Engineer: The target is the CRISPR-associated endoribonuclease Cas2 from Chloroflexota: MPYVVVAYDIPDDGRRLRVARALWGMIDRVQKSVFEGELEDPHLERLEERIRRLVRAGEDQVRIYLLCAACRRRIRSIGRSIPMEDPEVWIV

The starting antibody Fv is: VH: QVQLVQSGAEVKKPGASVKVSCKAFGYTSTGRIAHWVRQAPGQGLEWVGWIDLHNGNTNYAQKFQGRVTMTRDTSISTAYMELSRLRSDDTAVYYCARQAHATASLAIWGQGTMVTVSS VL: DIQMTQSPSSVSASVGDRVTIACRASESGNIEVNWYQQRPGKAPQLLIYADDELQSGVPSRFSGSGSGTDFTLTINSLQPEDFATYYCQQEYYERLTFGGGTKLEIK

Folding the sequences together gives this model.
């Protein structure tokens, strides 16, 4: 199952809330504008479709990073704890 | 393909607690937010809260804050809602439901659990 | 929280009629509205999500529209199975609110 990281920079409040809504319930919010988690390919495709309809290309940016298993296990966190339920993310 | 099956009807006295279960059958790899929605007889739908089945985070409607607890057991694909200090106006059908479509829409619903609170 | 005021609370109509049900949000903004049908004794069923997207298996005579604070569900050419109660629902900062419902009855 792919592990994805989605980060966005969307100035408009309405579009930003709609993008956050699309991500809520799919993967974890780990920062104000950053979500991450496991997501199957068909659901990732559907999420991308929805985000494309929500954003304004001239103003908004959304980046989607796909992490391999090895890279996922090497994620480091500094500061406040991130709620991660997958034990493999905790073990380096 | 996903099916939600809830526990059976409950009859309780005022002041008691009730715990309703919602077990998922079929493929459930997405839509990890389980919502609880209730409906008093002859009344409309009222959102109670949600639990994230992956990380255990919860969010409850203000009306239920302090009386409701939502939990899950991922080993048996089951979500729970416990409502305490029951009153007669808690008499309702309690539904579990799951989000879909990368939206806050509820596409999959359990059959409902009638909870009757009477003296 | 954003309140959803649904109107009318009930409507009588005949098979073949066009019916429009309205839902108004208490604040301008940034919501998406979903619509549900509930037949007596049954769980609600999703009809429309994200304002105007048709749920799989729902007949095309159902449509949704709206933006800002004003949202509508339209049923073109009513069928006998459409007599039910309809609810709108929104989400704002991960909290849900339902409208009060609209009961659609046979005239």
């Amino acid at each position: 199952m792919p592990y994805v990281v989605v980060a966005y920079d969307i100035p408009d409040d309405g579009r930003r809330l709609r993008v956050a809504r699309a991500l809520w319930g799919m993967i974890d919010r780990v920062q104000k504008s950053v979500f991450e988690g496991e997501l199957e390919d068909p659901h990732l495709e559907r999420l991308e479709e929805r985000i494309r309809r929500l954003v304004r290309a001239g103003e908004d940016q959304v980046r989607i990073y796909l992490l391999c298993a090895a890279c996922r296990r090497r994620i480091r966190s500094i500061g406040r704890s991130i709620p991660m339920e997958d034990p493999e993310v905790w073990i380096v | 393909q996903v099916q939600l099956v809830q526990s059976g009807a409950e009859v309780k006295k005022p002041g008691a607690s009730v715990k309703v279960s919602c077990k998922a059958f079929g493929y459930t790899s997405t839509g990890r937010i389980a919502h609880w929605v209730r409906q008093a007889p002859g009344q409309g739908l009222e959102w109670v809260g949600w639990i994230d089945l992956h990380n255990g985070n919860t969010n409850y409607a203000q009306k239920f804050q302090g009386r409701v607890t939502m939990t899950r057991d991922t080993s048996i694909s089951t979500a729970y809602m416990e409502l305490s200090r029951l009153r007669s106006d808690d008499t309702a059908v309690y539904y579990c439901a799951r989000q879909a479509h990368a939206t806050a829409s509820l596409a999959i619903w359990g059959q409902g659990t009638m909870v009757t609170v009477s003296s | 929280d954003i309140q959803m005021t649904q109107s009318p609370s009930s409507v009588s109509a005949s098979v073949g009629d066009r019916v429009t049900i309205a839902c108004r949000a208490s604040e301008s903004g940034n919501i998406e509205v979903n619509w549900y049908q509930q037949r007596p004794g049954k769980a609600p069923q999703l009809l429309i999500y994200a304002d105007d997207e048709l749920q799989s298996g729902v007949p095309s005579r159902f449509s949704g529209s709206g933006s800002g604070t004003d949202f509508t569900l339209t049923i073109n050419s009513l069928q006998p199975e459409d007599f039910a109660t309809y609810y709108c629902q929104q989400e704002y900062y991960e909290r849900l609110t339902f409208g009060g419902g609209t009961k659609l009855e046979i005239k």

Analyst: All structures and outcomes here are computed predictions, with no experimental check behind them.

Engineer: With each chain numbered sequentially, the first round is heavy-chain R32->S. The arginine lies against target G25, M26 and I27 and forms a salt bridge with D28. What happens?

Analyst: The predicted effect is strongly negative, and the variant cannot be placed on the target with confidence. Serine has neither the reach to cover that loop nor the charge to pair with the aspartate, so the mutation probably removes an anchor.

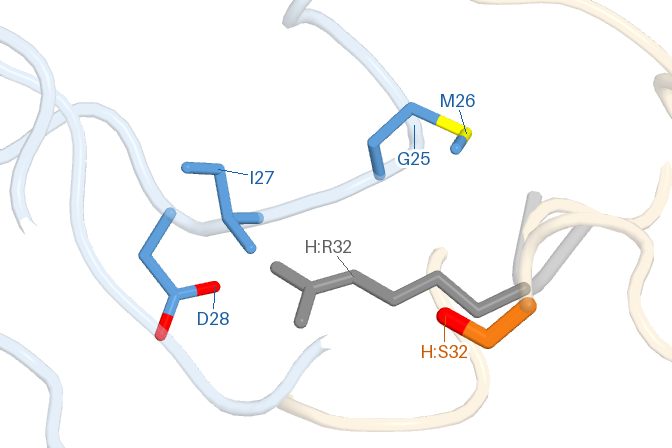
Heavy-chain R32->S is overlaid on the earlier pose beside target G25, M26, I27 and D28, with the old side chain gray, the new orange and the target blue. Dashes in these pictures mark polar contacts in a single prediction; a bond that most other predictions lack is treated as absent in the text.

Engineer: Heavy-chain N55 hydrogen-bonds to the same target D28. How does N55->S fare?

Analyst: Predicted binding is essentially unchanged, and the start remains the incumbent. The shorter serine makes no lasting contact, which suggests that this hydrogen bond is dispensable.

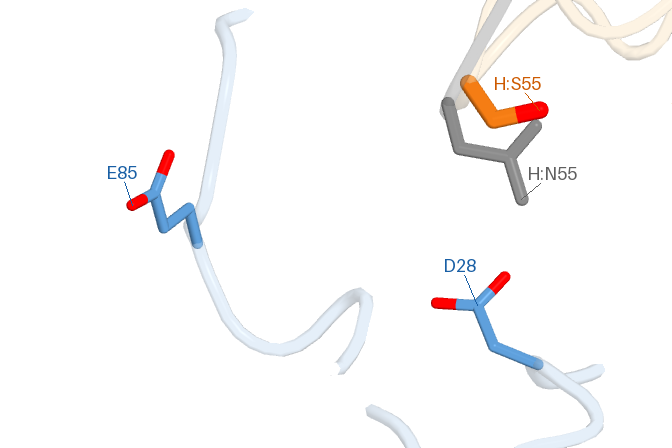
Heavy-chain N55->S is shown with target D28 and E85.

Engineer: What about light-chain Y93->W, in CDR-L3? The tyrosine rests on target L17.

Analyst: That is predicted to impair binding. Tryptophan keeps target L17 and adds P87, E88 and I91, but heavy-chain A104 and light-chain L96 both lose their packing against target W24. The larger ring may gain its contacts at the expense of a more valuable fit nearby.

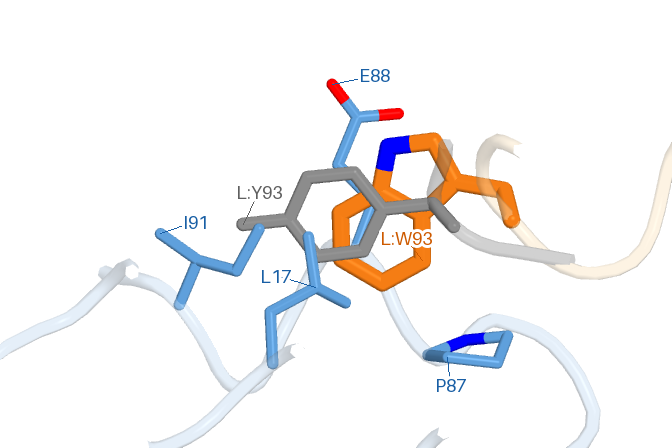
Light-chain Y93->W appears with target L17, P87, E88 and I91.

Engineer: Next is heavy-chain L53->V, at a CDR-H2 position with no consistent target contact.

Analyst: The predicted effect is neutral, so leucine stays. Valine does not engage the target either, and the interface presumably takes little notice of the swap.

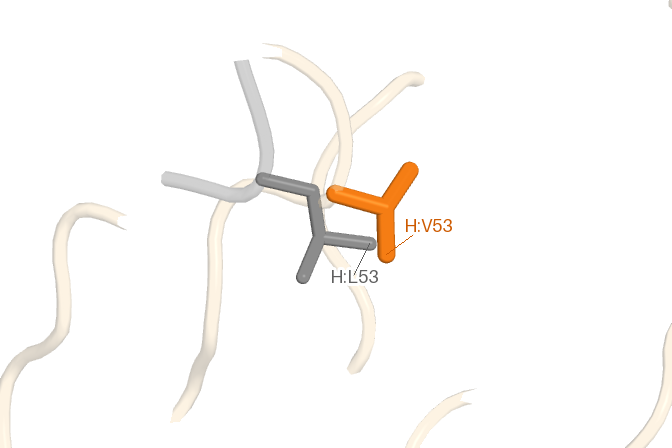
Heavy-chain L53->V has no target residue near enough to draw.

Engineer: Heavy-chain D52 sits close to target D28, one negative charge beside another. What does D52->H do?

Analyst: It gives a predicted loss. Histidine hydrogen-bonds to target D28, and heavy-chain R32 gains a bond to the backbone of target E38. However, heavy-chain N55 loses target D28, and heavy-chain I33 comes away from target G25. Since the asparagine's bond looks dispensable, disturbed loop packing may be what outweighs the relief of repulsion.

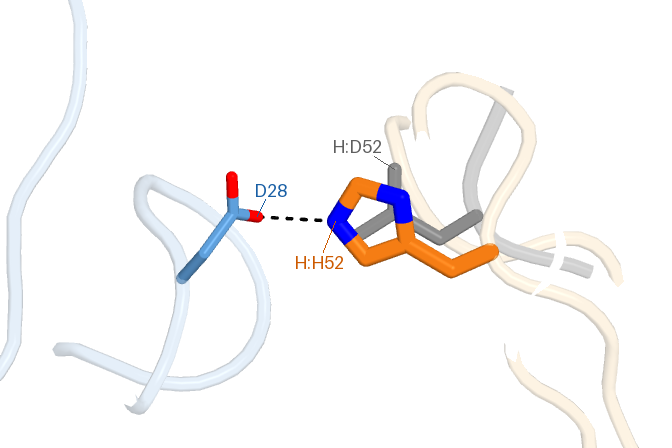
Heavy-chain D52->H is drawn beside target D28.

Engineer: This round combines heavy-chain T30->Q and T103->Q with light-chain E94->L. T30 grazes target H43, T103 has no stable contact, and E94 lies against target W24.

Analyst: The predicted loss is large, with no reliable pose to inspect. Removing the charge beside target W24 could be responsible, but its effect cannot be separated from those of the glutamines.

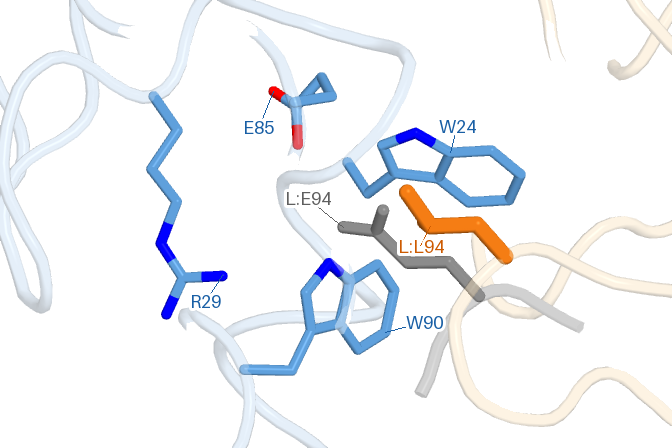
Light-chain E94->L is shown with target W24, R29, E85 and W90.

Engineer: And heavy-chain G31->S, in CDR-H1? The glycine has no persistent contact.

Analyst: It is predicted to improve binding, and the variant becomes the incumbent. Serine settles against target G25, and heavy-chain R32 forms a backbone-to-backbone hydrogen bond with that same glycine. Heavy-chain H101 also gains contacts with target H43 and R46, although light-chain E32 loses its salt bridge to target R50 and light-chain L96 loosens from target W24. Serine is less flexible than glycine and may steady the loop in a useful shape.

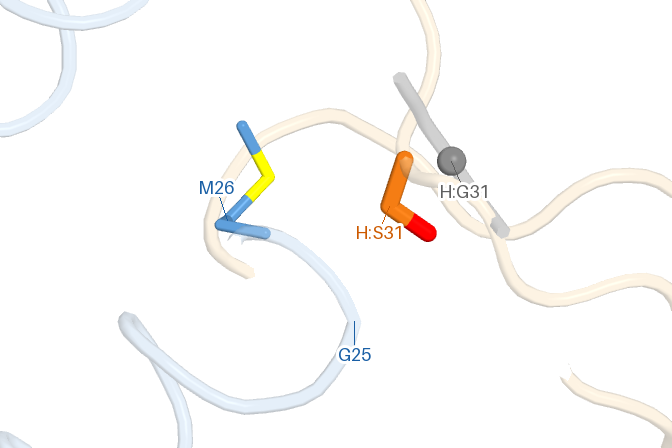
Heavy-chain G31->S appears beside target G25 and M26.

Engineer: On that incumbent come heavy-chain H35->I and light-chain E53->D and E94->M. H35 brushes target W24, E53 skims target R50 and R53, and E94 contacts target W24, P87 and I91.

Analyst: Together they are predicted to impair binding severely, and no dependable pose emerges. Both variants that make light-chain E94 hydrophobic fare badly, which hints that its charge matters, but each carries other mutations.

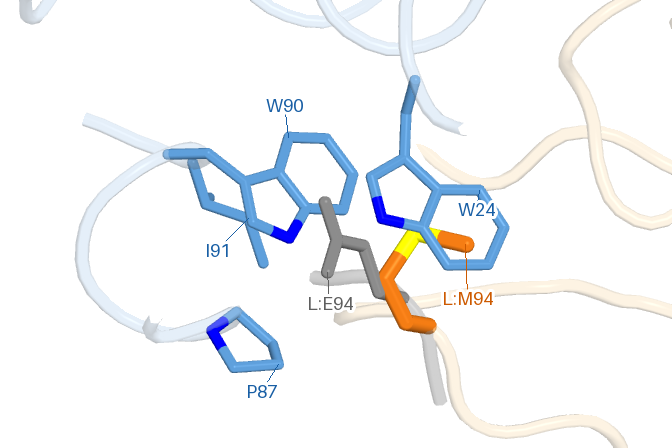
Light-chain E94->M is drawn with target W24, P87, W90 and I91.

Engineer: What of heavy-chain H101->L and A102->W, in CDR-H3, plus light-chain Y93->I? H101 contacts target M26, H43, R46 and L47, with a hydrogen bond to the H43 backbone. A102 meets target A22 and R50, while Y93 now touches target L17, E88 and I91.

Analyst: This is a predicted gain, and all three enter the incumbent. The leucine rests on target M26 and H43, the tryptophan spans target M26, H43, R46, L47 and R50, and the isoleucine meets target P87, E88 and I91. Nonpolar side chains plausibly suit these partly hydrophobic patches, though this round credits no single mutation.

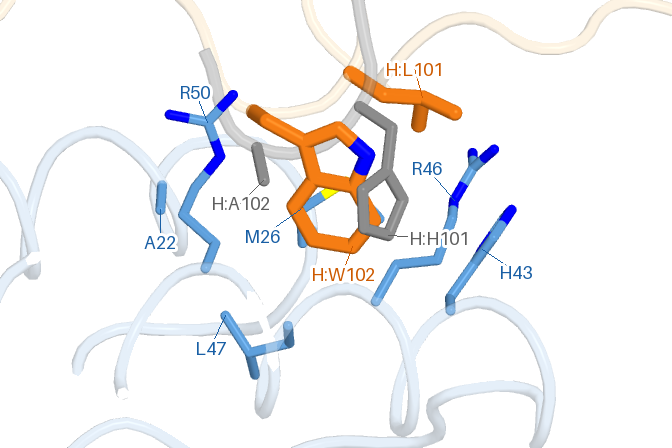
Heavy-chain H101->L and A102->W are shown with target A22, M26, H43, R46, L47 and R50.

Engineer: Then light-chain I93->R replaces that isoleucine against target P87, E88 and I91. Does it matter?

Analyst: The prediction hardly moves, and isoleucine stays. Arginine only grazes target L17 and forms no salt bridge with E88. The isoleucine's contacts therefore seem to contribute little.

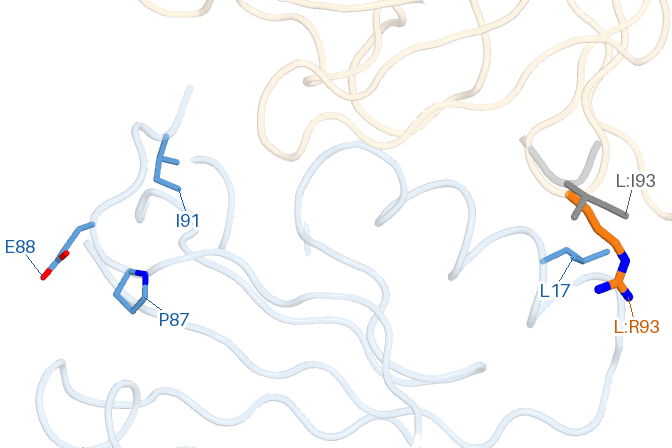
Light-chain I93->R appears with target L17, P87, E88 and I91.

Engineer: Now take heavy-chain I33->N and W102->K with light-chain E91->V. I33 lies on target W24 and G25, and W102 covers target M26 and the helix from H43 to R50. E91 contacts target W24 and forms a salt bridge with target R21.

Analyst: A large predicted loss follows, leaving the pose uncertain. The set removes two hydrophobic side chains and a charge pair, and puts a lysine near target arginines. Any of these could hurt.

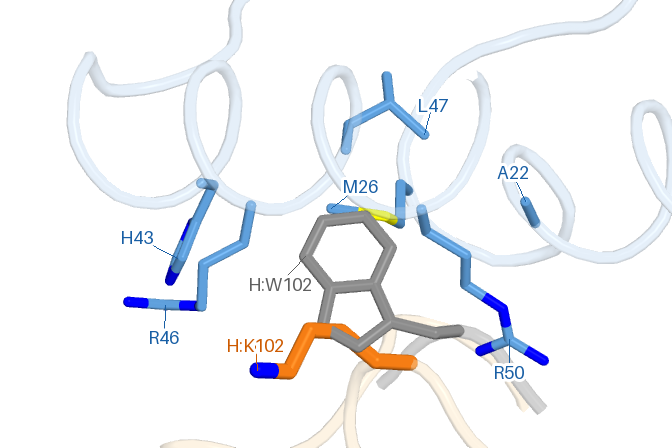
Heavy-chain W102->K is drawn with target A22, M26, H43, R46, L47 and R50.

Engineer: How about heavy-chain S31->Y and H35->Q with light-chain L96->V? S31 sits against target G25, while H35 and L96 each touch target W24 lightly.

Analyst: The predicted effect is sharply negative. Tyrosine and valine make no lasting contact, and glutamine only brushes target W24. Heavy-chain R32 loses its backbone bond to target G25, although heavy-chain T30 gains packing against target H43. Tyrosine may be too bulky for the serine's place, but the other mutations could share the blame.

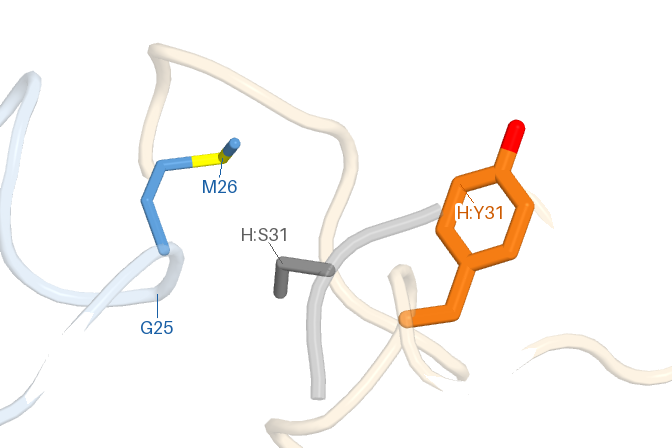
Heavy-chain S31->Y is shown beside target G25 and M26.

Engineer: Light-chain I93->L changes the branching of the side chain that meets target P87, E88 and I91. What follows?

Analyst: Predicted binding stays level, so the incumbent holds. Leucine gives up those contacts and just reaches target L17. As with arginine, leaving that patch appears to cost little.

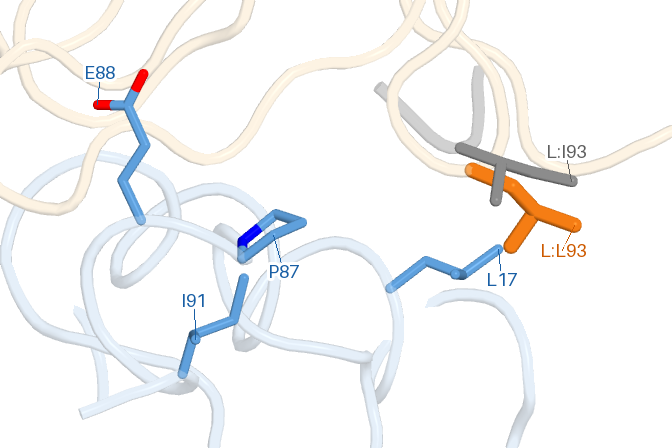
Light-chain I93->L is drawn with target L17, P87, E88 and I91.

Engineer: Heavy-chain W102->A restores the starting residue, removing the ring that covers target M26, H43, R46, L47 and R50. How does that compare?

Analyst: The predicted effect is positive, making this the incumbent. Alanine fits against target A22, L47 and R50, and heavy-chain L101 now reaches target R46. At target R21, light-chain E91 recovers a backbone hydrogen bond while light-chain E32 loses a salt bridge. The small side chain may let CDR-H3 seat better. The earlier combined gain thus seems to come from heavy-chain H101->L, light-chain Y93->I or both, despite the tryptophan.

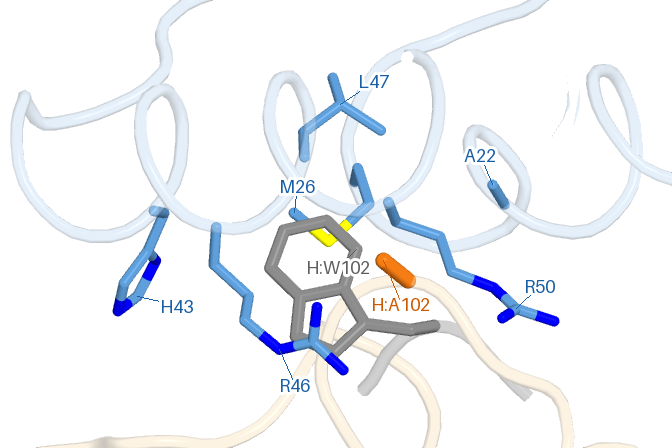
Heavy-chain W102->A appears with target A22, M26, H43, R46, L47 and R50.

Engineer: What if that alanine, against target A22, L47 and R50, changes through heavy-chain A102->Q?

Analyst: That brings a large predicted loss. Glutamine touches target A22, M26 and R50, but not L47. Heavy-chain L101 loses target R46, light-chain Y92 loses target L17, and light-chain E91 loses its backbone bond to target R21. Size alone is an unlikely explanation, since tryptophan is tolerated better. Fitting a polar amide into a partly nonpolar site may add to the cost.

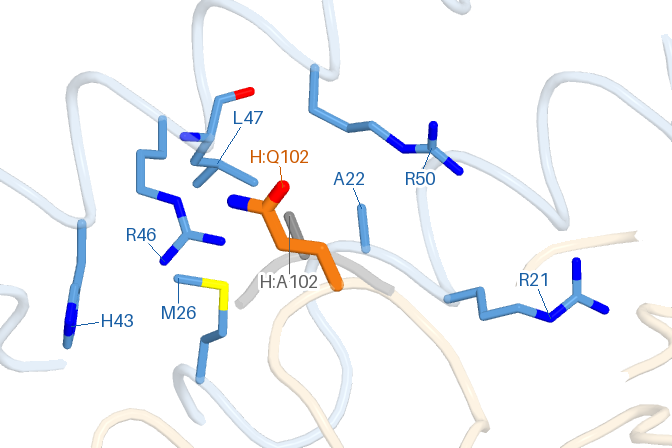
Heavy-chain A102->Q is shown with target residues including A22, M26, L47 and R50.

Engineer: In CDR-L1, light-chain N30 touches target G14 and bonds through its backbone to target R21. What does N30->Q change?

Analyst: There is no appreciable predicted change, and asparagine stays. Glutamine keeps both contacts and adds a hydrogen bond to target R18. That bond may do little more than replace one with water.

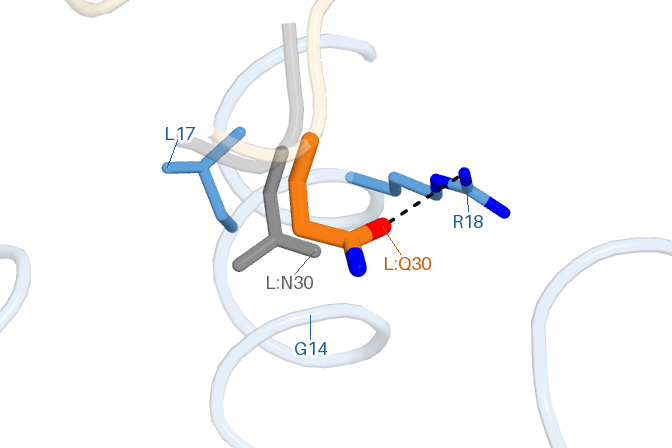
Light-chain N30->Q is drawn with target G14, L17 and R18.

Engineer: And light-chain L96->F, where the leucine makes only glancing contact with target W24?

Analyst: The predicted effect is neutral, and the mutation is not kept. Phenylalanine presses against target W24, but heavy-chain A104 and light-chain E91 lose their packing there. It seems to trade contacts around the ring with no net benefit.

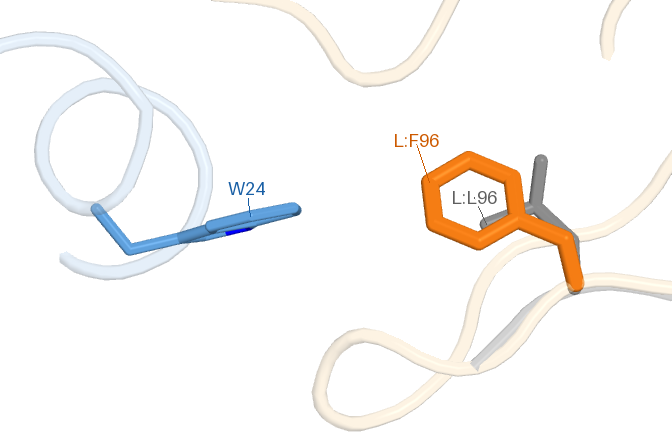
Light-chain L96->F appears beside target W24.

Engineer: Which design is best overall?

Analyst: The incumbent carrying heavy-chain G31->S and H101->L and light-chain Y93->I, a large predicted gain over the start. Its sequence is: VH: QVQLVQSGAEVKKPGASVKVSCKAFGYTSTSRIAHWVRQAPGQGLEWVGWIDLHNGNTNYAQKFQGRVTMTRDTSISTAYMELSRLRSDDTAVYYCARQALATASLAIWGQGTMVTVSS VL: DIQMTQSPSSVSASVGDRVTIACRASESGNIEVNWYQQRPGKAPQLLIYADDELQSGVPSRFSGSGSGTDFTLTINSLQPEDFATYYCQQEYIERLTFGGGTKLEIK

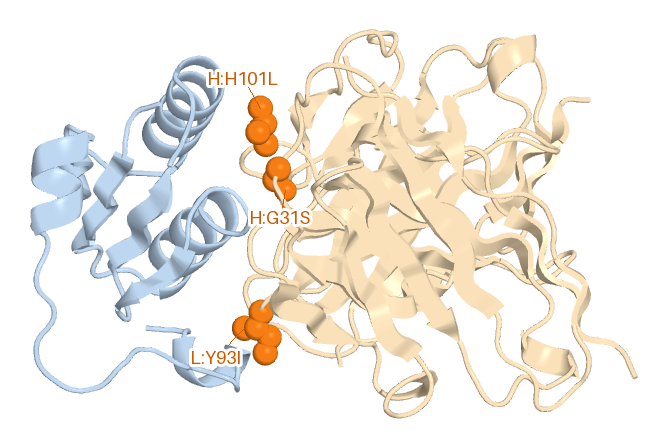
The final complex shows the target in pale blue, the binder in pale orange and the side chains that differ from the start as orange spheres.

Engineer: What does this target want from a binder?

Analyst: The predictions favor a close fit along target W24 to D28. Heavy-chain R32 has the clearest support, supplying a long, positive side chain, and serine is preferred over glycine at heavy-chain 31. Heavy-chain I33, W50, Q99 and A104 and light-chain E91 and E94 surround target W24, while the acidic light-chain D51 and E91 pair with target R18 and R21, respectively. Keeping these looks prudent, though none is tested alone.

At target M26 and the helix from H43 to R50, the favored combination is a nonpolar leucine at heavy-chain 101 and a small alanine at 102. Light-chain 93 accepts isoleucine, leucine or arginine, and heavy-chain 53 and 55 and light-chain 30 and 96 each tolerate a conservative change.

The predictions argue against serine at heavy-chain 32, histidine at heavy-chain 52, tryptophan or especially glutamine at heavy-chain 102, and tryptophan at light-chain 93. Bulk at heavy-chain 31 and hydrophobic residues at light-chain 94 are suspect, but only from combined mutations. Overall, they favor side chains that preserve their neighbors' fit over larger ones that simply touch more of the target.